Client: The target is a DUF3568 domain-containing protein from Labrys.

Target sequence: MLRYFAGAAALALLAASPAAAQSCAQNLRTSGVPLLTGLTYSTWAVFPKVAPARALDNVGRALSAEGIDVVSVDKRAGVLIADQDGANNGRRQTVRVTARKTGNGTRVDLQFHVQAGQIATEDALRSHICRVVNTAGR

Starting minibinder: MELVYDDGEWRVYKRPVRKDGEDYVRFEFYRNGRLVRTIDIPREDYYVPGLTREDMERNMRLPIRAIEEEERERQ

Structure prediction before any mutation:
Amino acid sequence: MLRYFAGAAALALLAASPAAAQSCAQNLRTSGVPLLTGLTYSTWAVFPKVAPARALDNVGRALSAEGIDVVSVDKRAGVLIADQDGANNGRRQTVRVTARKTGNGTRVDLQFHVQAGQIATEDALRSHICRVVNTAGR
Amino acid sequence: MELVYDDGEWRVYKRPVRKDGEDYVRFEFYRNGRLVRTIDIPREDYYVPGLTREDMERNMRLPIRAIEEEERERQ
């Protein structure tokens, strides 16, 4: 007999795309004006049953795997800063990640700021950003 | 010179320029045939990772809206 709540666990196949993964893409916001101010991409997601320090470790590894240098981690404050050299100007682009306990899990916020000269390919950036954020739940 | 946006009211052109020994990408915003804004982006800051024409057009709407708001506020 499949347990009655095993039917709910079979619905975990639908949750094999964790709500956090879908939330990251849905929460993505772009602010600023191309050519005038630069752009900031920000998003957030909540990861159940993951401690803030583990979420930061996972995201830091994902950033490093993408070639983005983790330059500081403050686990007490739940803050990670990473930098990437600008491909065309040597100026660094900053990623800020915060992880804070939220209920029984952790809320992760990510901000990525780029200079005014960037013209956005938002779909590619959304995929990239959320691939990193979603490692928090591993 | 490249036309990167045109909706009848607005036209935006992009072209390389060199001034004071430095290279720039110049964006020129025309509204009803009148040049209303010029923006020079240092060539080294200009980042366009494989954008389509449609992507460029979508991106130009944002500075266009900002310029429209600035002009409205002058009244």

Consultant: Every structure and every effect on binding here is computed by prediction, not measured.

Client: The first variant changes the binder's glutamate 44 to valine, leucine 51 to asparagine and proline 63 to tyrosine. What happens?

Consultant: The modelled interaction gets weaker, so the start remains the parent sequence, the one we build on. There, loop residue Leu51 touches target Ile119, helix residue Pro63 meets target Val33 and Leu36, and Glu44 has no steady partner. The variant cannot be placed reliably. Disturbing those hydrophobic contacts is a plausible cause, but no single mutation can be blamed.

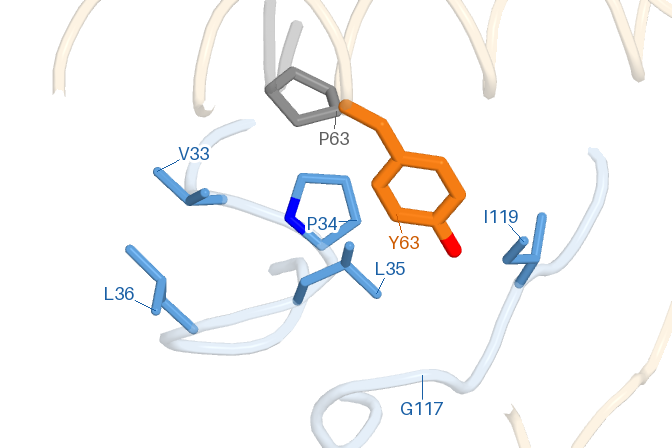
Proline 63 to tyrosine, with the old side chain gray, the new one orange and target residues, including Val33 to Leu36, blue. Here and below, any dashes link polar atoms that lie close in one sampled model; the description keeps to bonds found in a majority of the models.

Client: What about tyrosine 47 to phenylalanine with asparagine 59 to arginine?

Consultant: Predicted binding is about the same, and the parent sequence stays. In the binder's loop, Phe47 keeps the backbone hydrogen bond to target Gly117 and adds one to Ile119. On the helix, Arg59 still touches target Ile119 but loses asparagine's hydrogen bond to the Ala120 backbone. Gain and loss may cancel.

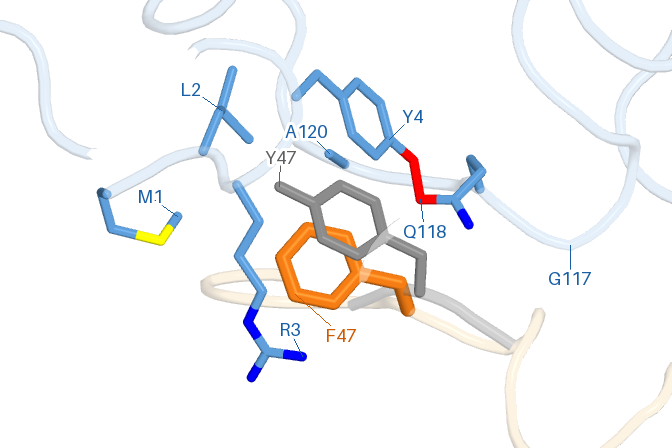
Tyrosine 47 to phenylalanine, with target residues including Gly117, Gln118 and Ala120.

Client: And tyrosine 46 to phenylalanine?

Consultant: The modelled interaction is essentially unchanged, so this is not kept. The binder's Tyr46, in the loop, only grazes target Gly117 and Ile119, which suggests its hydroxyl contributes little. The variant's placement is too uncertain to describe new contacts.

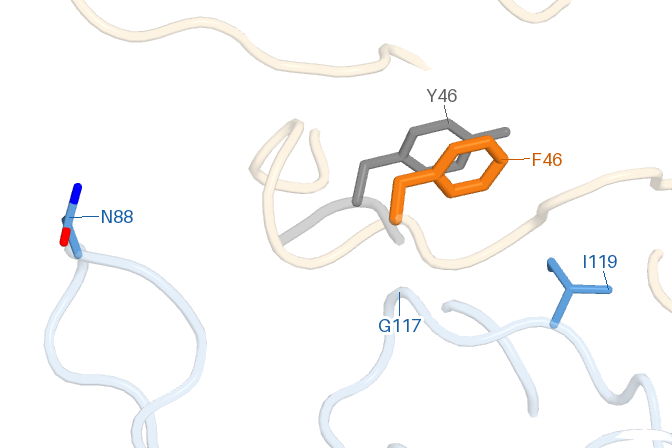
Tyrosine 46 to phenylalanine, with target Asn88, Gly117 and Ile119.

Client: What does proline 63 to valine do?

Consultant: It is expected to give a stronger binder, and becomes the parent sequence. This helix position trades target Val33 and Leu36 for Pro34 and Leu35. Valine may fit that hydrophobic loop better, and it restores the backbone amide hydrogen that proline lacks. Elsewhere, binder Glu44 gains a backbone hydrogen bond to target Asn89, while binder Tyr47 loses its bond to target Gly117.

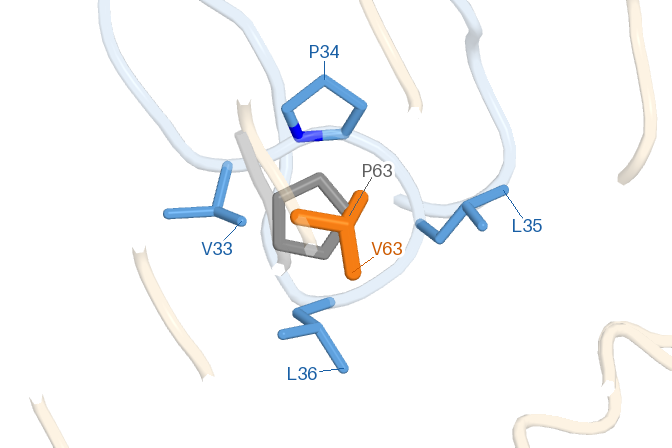
Proline 63 to valine, with target Val33, Pro34, Leu35 and Leu36.

Client: How about glutamate 44 to serine with asparagine 59 to valine?

Consultant: Expected binding hardly moves, and neither is adopted. Binder Ser44 keeps the backbone bond to target Asn89, while binder Val59 holds target Pro34 and Ile119 but lets go of Ala120. New hydrogen bonds from the binder's Asp45 and Tyr47 may compensate.

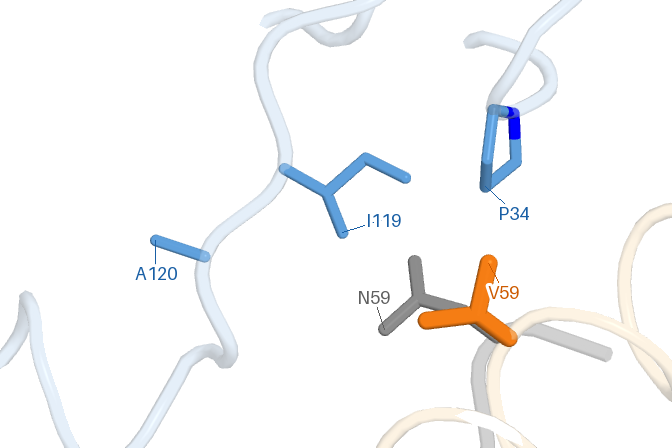
Asparagine 59 to valine, with target Pro34, Ile119 and Ala120.

Client: Next is isoleucine 39 to tyrosine, aspartate 45 to tyrosine and tyrosine 47 to histidine.

Consultant: This is expected to be a weaker binder, so the parent sequence stands. Strand position 39 touches target Leu35 and Leu36 either way. In the binder's loop, Tyr45 stays against target Arg91 but loses a backbone hydrogen bond to it, and His47 meets target Ala87 instead of brushing Gly117 and Gln118. Removing a negative charge beside arginine may hurt, though that mutation is not isolated.

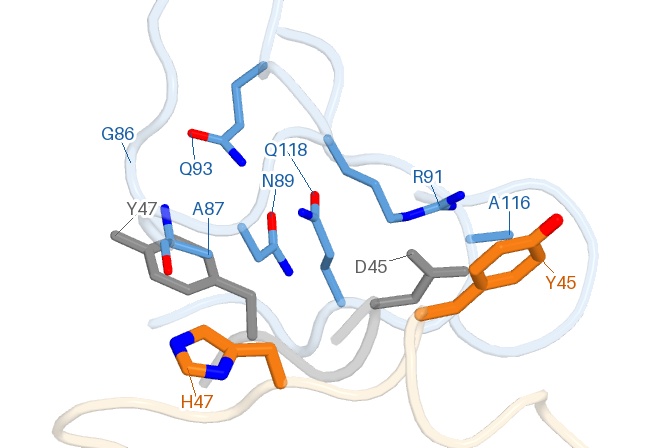
Aspartate 45 to tyrosine and tyrosine 47 to histidine, with target residues including Ala87, Arg91 and Gln118.

Client: What comes of valine 63 to leucine?

Consultant: The modelled interaction gets weaker, and valine stays. Leucine reaches all of target Val33 to Leu36, where valine meets just Pro34 and Leu35, but binder Ile39 loses its hold on Leu35. The longer side chain may push the target loop away from the binder's strand, so touching more residues need not mean fitting better.

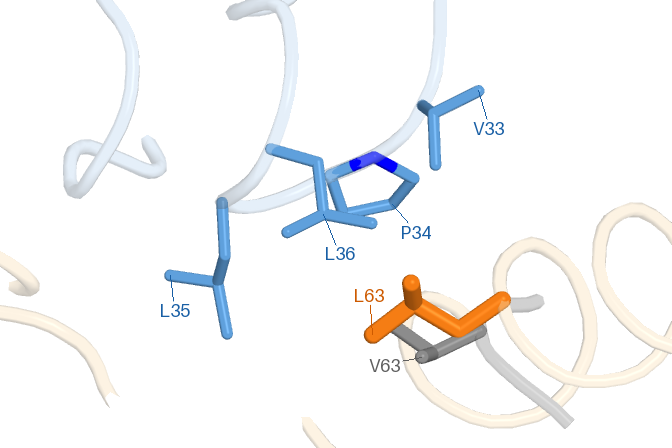
Valine 63 to leucine, with target Val33 to Leu36.

Client: And valine 63 to tryptophan?

Consultant: A far weaker binder is expected, and it is dropped. Valine's contacts with target Pro34 and Leu35 give way to a complex with no dependable arrangement. The likely reading is that the bulky indole has no room here.

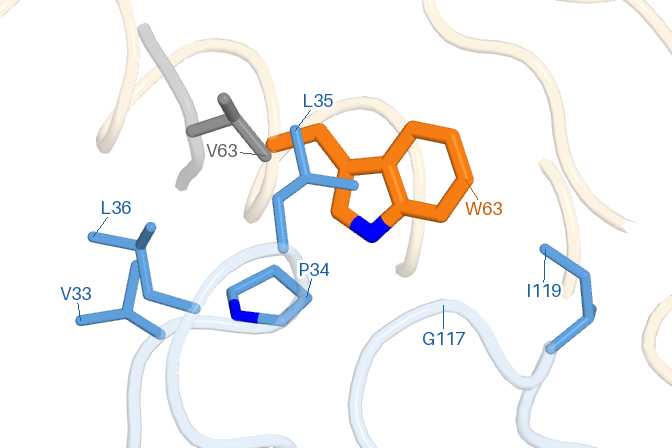
Valine 63 to tryptophan, with target Val33 to Leu36, Gly117 and Ile119.

Client: What about methionine 56 to tyrosine?

Consultant: Predicted binding weakens, so methionine remains. On the helix, Met56 only skims target Ile119, whereas tyrosine rests against it. Binder Tyr47 gains backbone bonds, but binder Tyr46 loses target Ile119 and binder Asn59 no longer nestles against target Ala120. The new ring may be displacing useful neighbours.

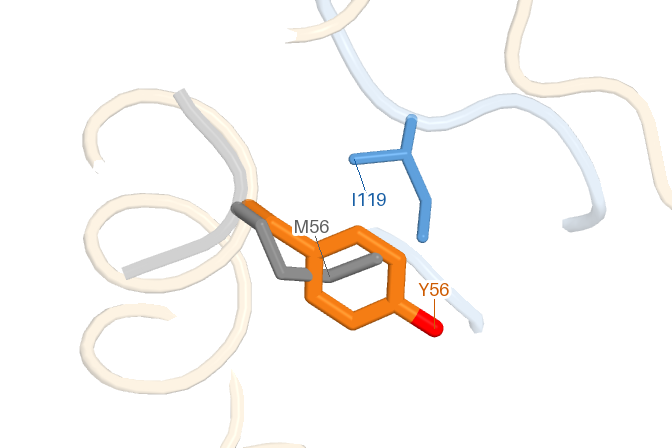
Methionine 56 to tyrosine, with target Ile119.

Client: What does asparagine 59 to valine do alone?

Consultant: It leaves the modelled interaction about level, and the parent sequence is unchanged. Valine keeps target Pro34 and Ile119, but its side chain cannot hydrogen bond to Ala120. Binder Tyr47 again gains backbone bonds to target Gly117 and Ile119, possibly an even trade.

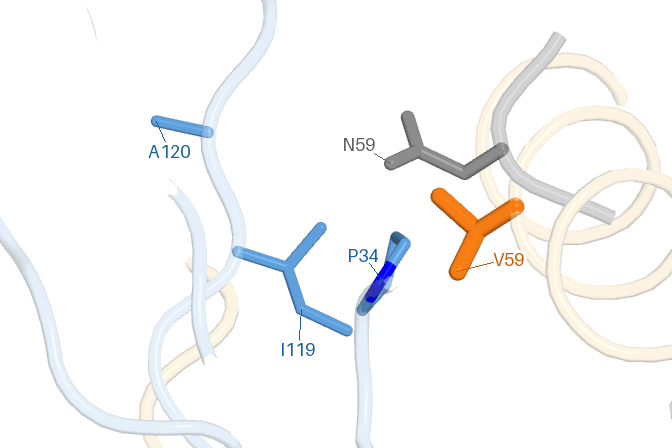
Asparagine 59 to valine, with target Pro34, Ile119 and Ala120.

Client: Then isoleucine 41 to histidine with valine 63 to isoleucine?

Consultant: The modelled interaction gets much weaker, and both are discarded. In the parent sequence, strand residue Ile41 and helix residue Val63 share target Leu35, and Ile41 also meets target Gly117. The variant has no trustworthy placement. A polar ring beside leucine, extra bulk at 63, or both could be responsible.

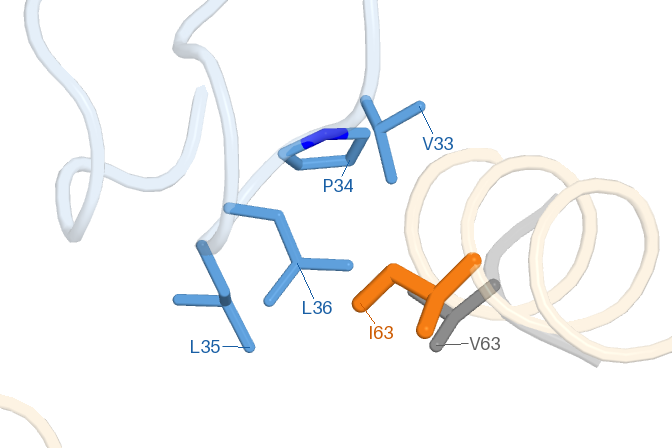
Valine 63 to isoleucine, with target Val33 to Leu36.

Client: How do asparagine 59 to tryptophan and leucine 62 to glutamine fare?

Consultant: The variant is expected to be a stronger binder, and is the new parent sequence. Binder Trp59 gives up the hydrogen bond to target Ala120 but spreads across Pro34, Ile119, Ala120 and Thr121. Along the helix, Gln62 touches target Pro34 as leucine did. Binder Asp45 gains hydrogen bonds to target Asn89 and Gln118, while binder Glu44 loses its bond to Asn89. The broad ring may help, but the credit belongs to the pair.

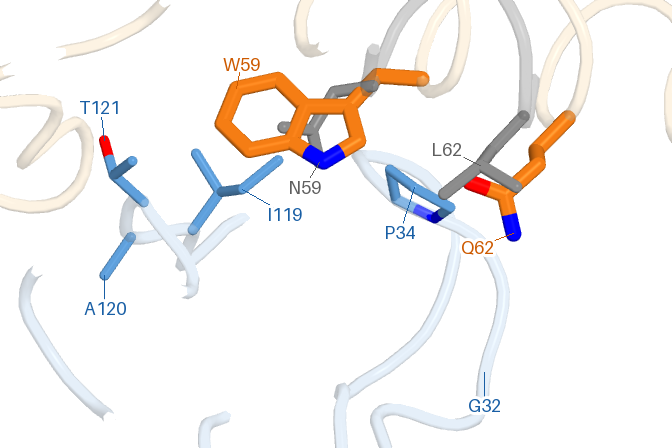
Asparagine 59 to tryptophan and leucine 62 to glutamine, with target Gly32, Pro34 and Ile119 to Thr121.

Client: And glutamate 44 to serine by itself?

Consultant: The modelled interaction gets stronger, so serine joins the parent sequence. Glu44 merely leans on target Ala87, whereas Ser44 hydrogen bonds to target Asn89. A small polar residue seems to suit that amide. The same mutation showed no benefit alongside valine 59 earlier, perhaps because Glu44 already had a bond to Asn89 in that setting.

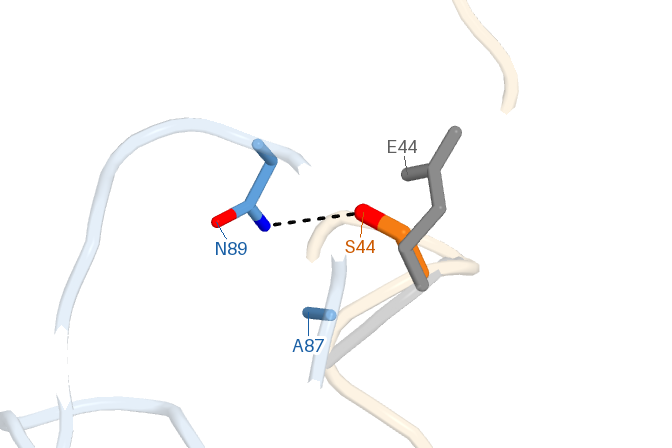
Glutamate 44 to serine, with target Ala87 and Asn89.

Client: What about isoleucine 39 to tryptophan with alanine 66 to leucine?

Consultant: This is expected to be a far weaker binder, and is set aside. Binder Ile39 normally lies against target Leu35 and Leu36, and binder Ala66, on the helix, against target Val33. Both mutations add bulk around the same loop, so crowding is plausible, but the variant's arrangement is too uncertain to confirm it.

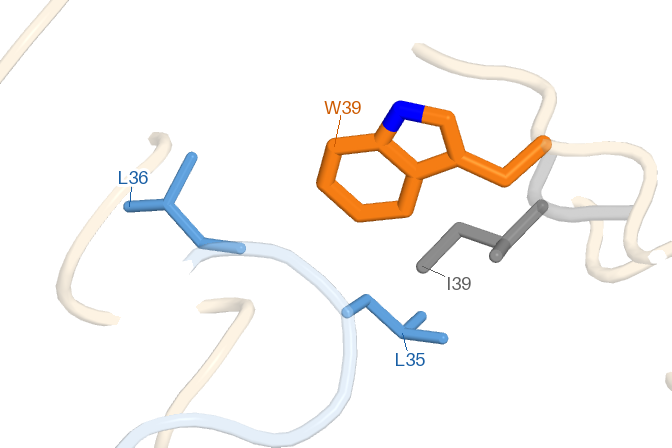
Isoleucine 39 to tryptophan, with target Leu35 and Leu36.

Client: Next is tyrosine 47 to phenylalanine, tryptophan 59 to valine and methionine 60 to tyrosine.

Consultant: Predicted binding gets stronger, and all three enter the parent sequence. The binder shifts on the target. Its residue 47 now pairs backbones with target Gly117 and Ile119 instead of Ile119 and Thr121. Binder Val59 gives up target Ala120 and Thr121 but reaches Leu35, and binder Tyr60 settles against that same leucine, which methionine scarcely reached. Binder Asp45 loses its bonds to target Gln118 and Ile119, while binder Glu22 gains a salt bridge to target Arg91. Enclosing Leu35 more fully may explain the gain, though the mutations' shares cannot be separated.

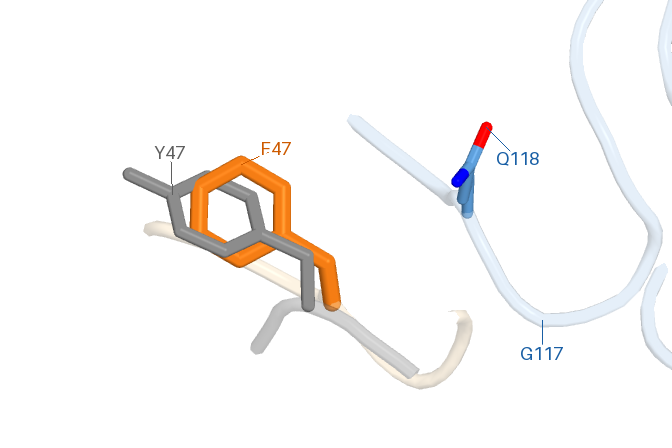
Tyrosine 47 to phenylalanine, with the old binder laid onto the new pose beside target Gly117 and Gln118.

Client: What happens with phenylalanine 27 to proline and proline 49 to alanine?

Consultant: The modelled interaction gets weaker, so neither is kept. Binder Phe27 presses on target Leu35 from a strand, while proline hardly reaches it and generally suits strands poorly. Loop position 49 loses only a faint contact with target Ile119, making the missing ring the likelier cause.

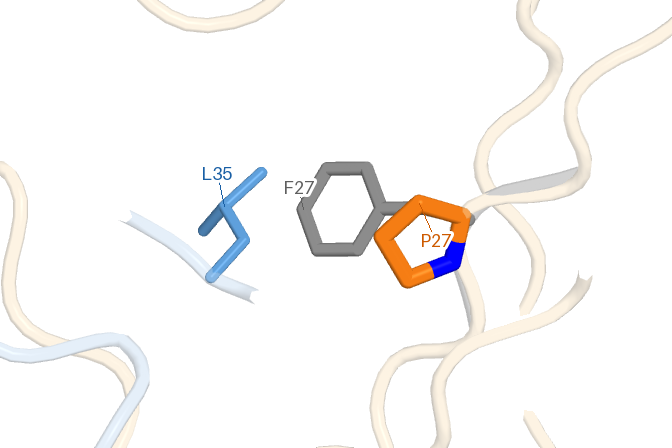
Phenylalanine 27 to proline, with target Leu35.

Client: And valine 48 to serine with valine 59 to histidine?

Consultant: A much weaker binder is expected, and the parent sequence holds. Loop position 48 slips from target Ile119 to Ala120. Binder His59 keeps target Pro34 and Ile119 but loses Leu35, as does binder Ile41. The links from binder Glu22 and Ser44 to target Arg91 also go. Together, these more polar side chains probably unsettle the hydrophobic centre of the interface.

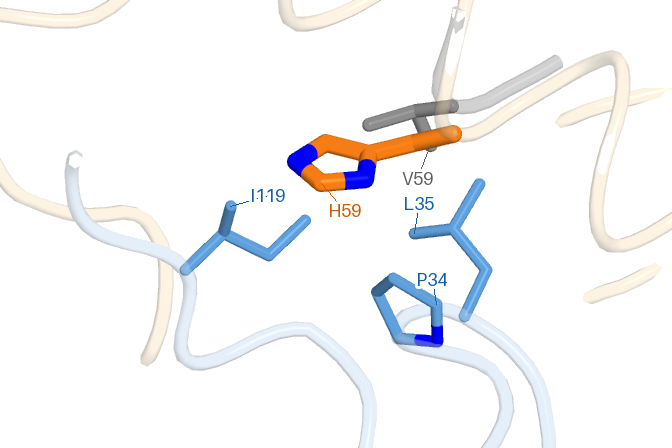
Valine 59 to histidine, with target Pro34, Leu35 and Ile119.

Client: Which design is best overall?

Consultant: The current parent sequence, which is expected to be a far stronger binder than the start and has a confidently predicted interface. It differs by Ser44, Phe47, Val59, Tyr60, Gln62 and Val63.

Final sequence: MELVYDDGEWRVYKRPVRKDGEDYVRFEFYRNGRLVRTIDIPRSDYFVPGLTREDMERVYRQVIRAIEEEERERQ

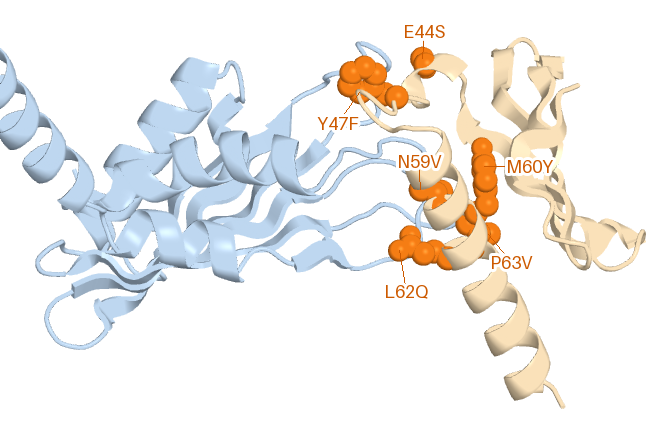
The whole final complex, with the target pale blue, the binder pale orange and side chains that differ from the start as orange spheres.

Client: So what does this target want from a binder?

Consultant: The predictions favor a snug hydrophobic cradle for target Leu35, built from binder Phe27, Ile39 and Ile41 on the strands and Val59, Tyr60 and Val63 on the helix. Position 63 has the clearest preference, with compact valine outperforming proline, leucine and tryptophan. Position 59 is more tolerant, accepting asparagine, valine or tryptophan depending on its neighbours.

They also favor nonpolar binder residues at 48 and 51 against target Ile119, with the backbone of binder Phe47 bonded to target Gly117 and Ile119, although gaining those bonds does not always help. Target Asn89 and Arg91 suit polar partners: a small hydrogen-bonding serine at binder position 44, and acidic side chains at 22 and 45.

The predictions argue against extra bulk at binder position 63 and tyrosine at 56. With less certainty, because the mutations come in combination, they also discourage enlarging 39 and 66, replacing the acid at 45, putting proline at 27, and placing polar side chains at 41, 48 or 51.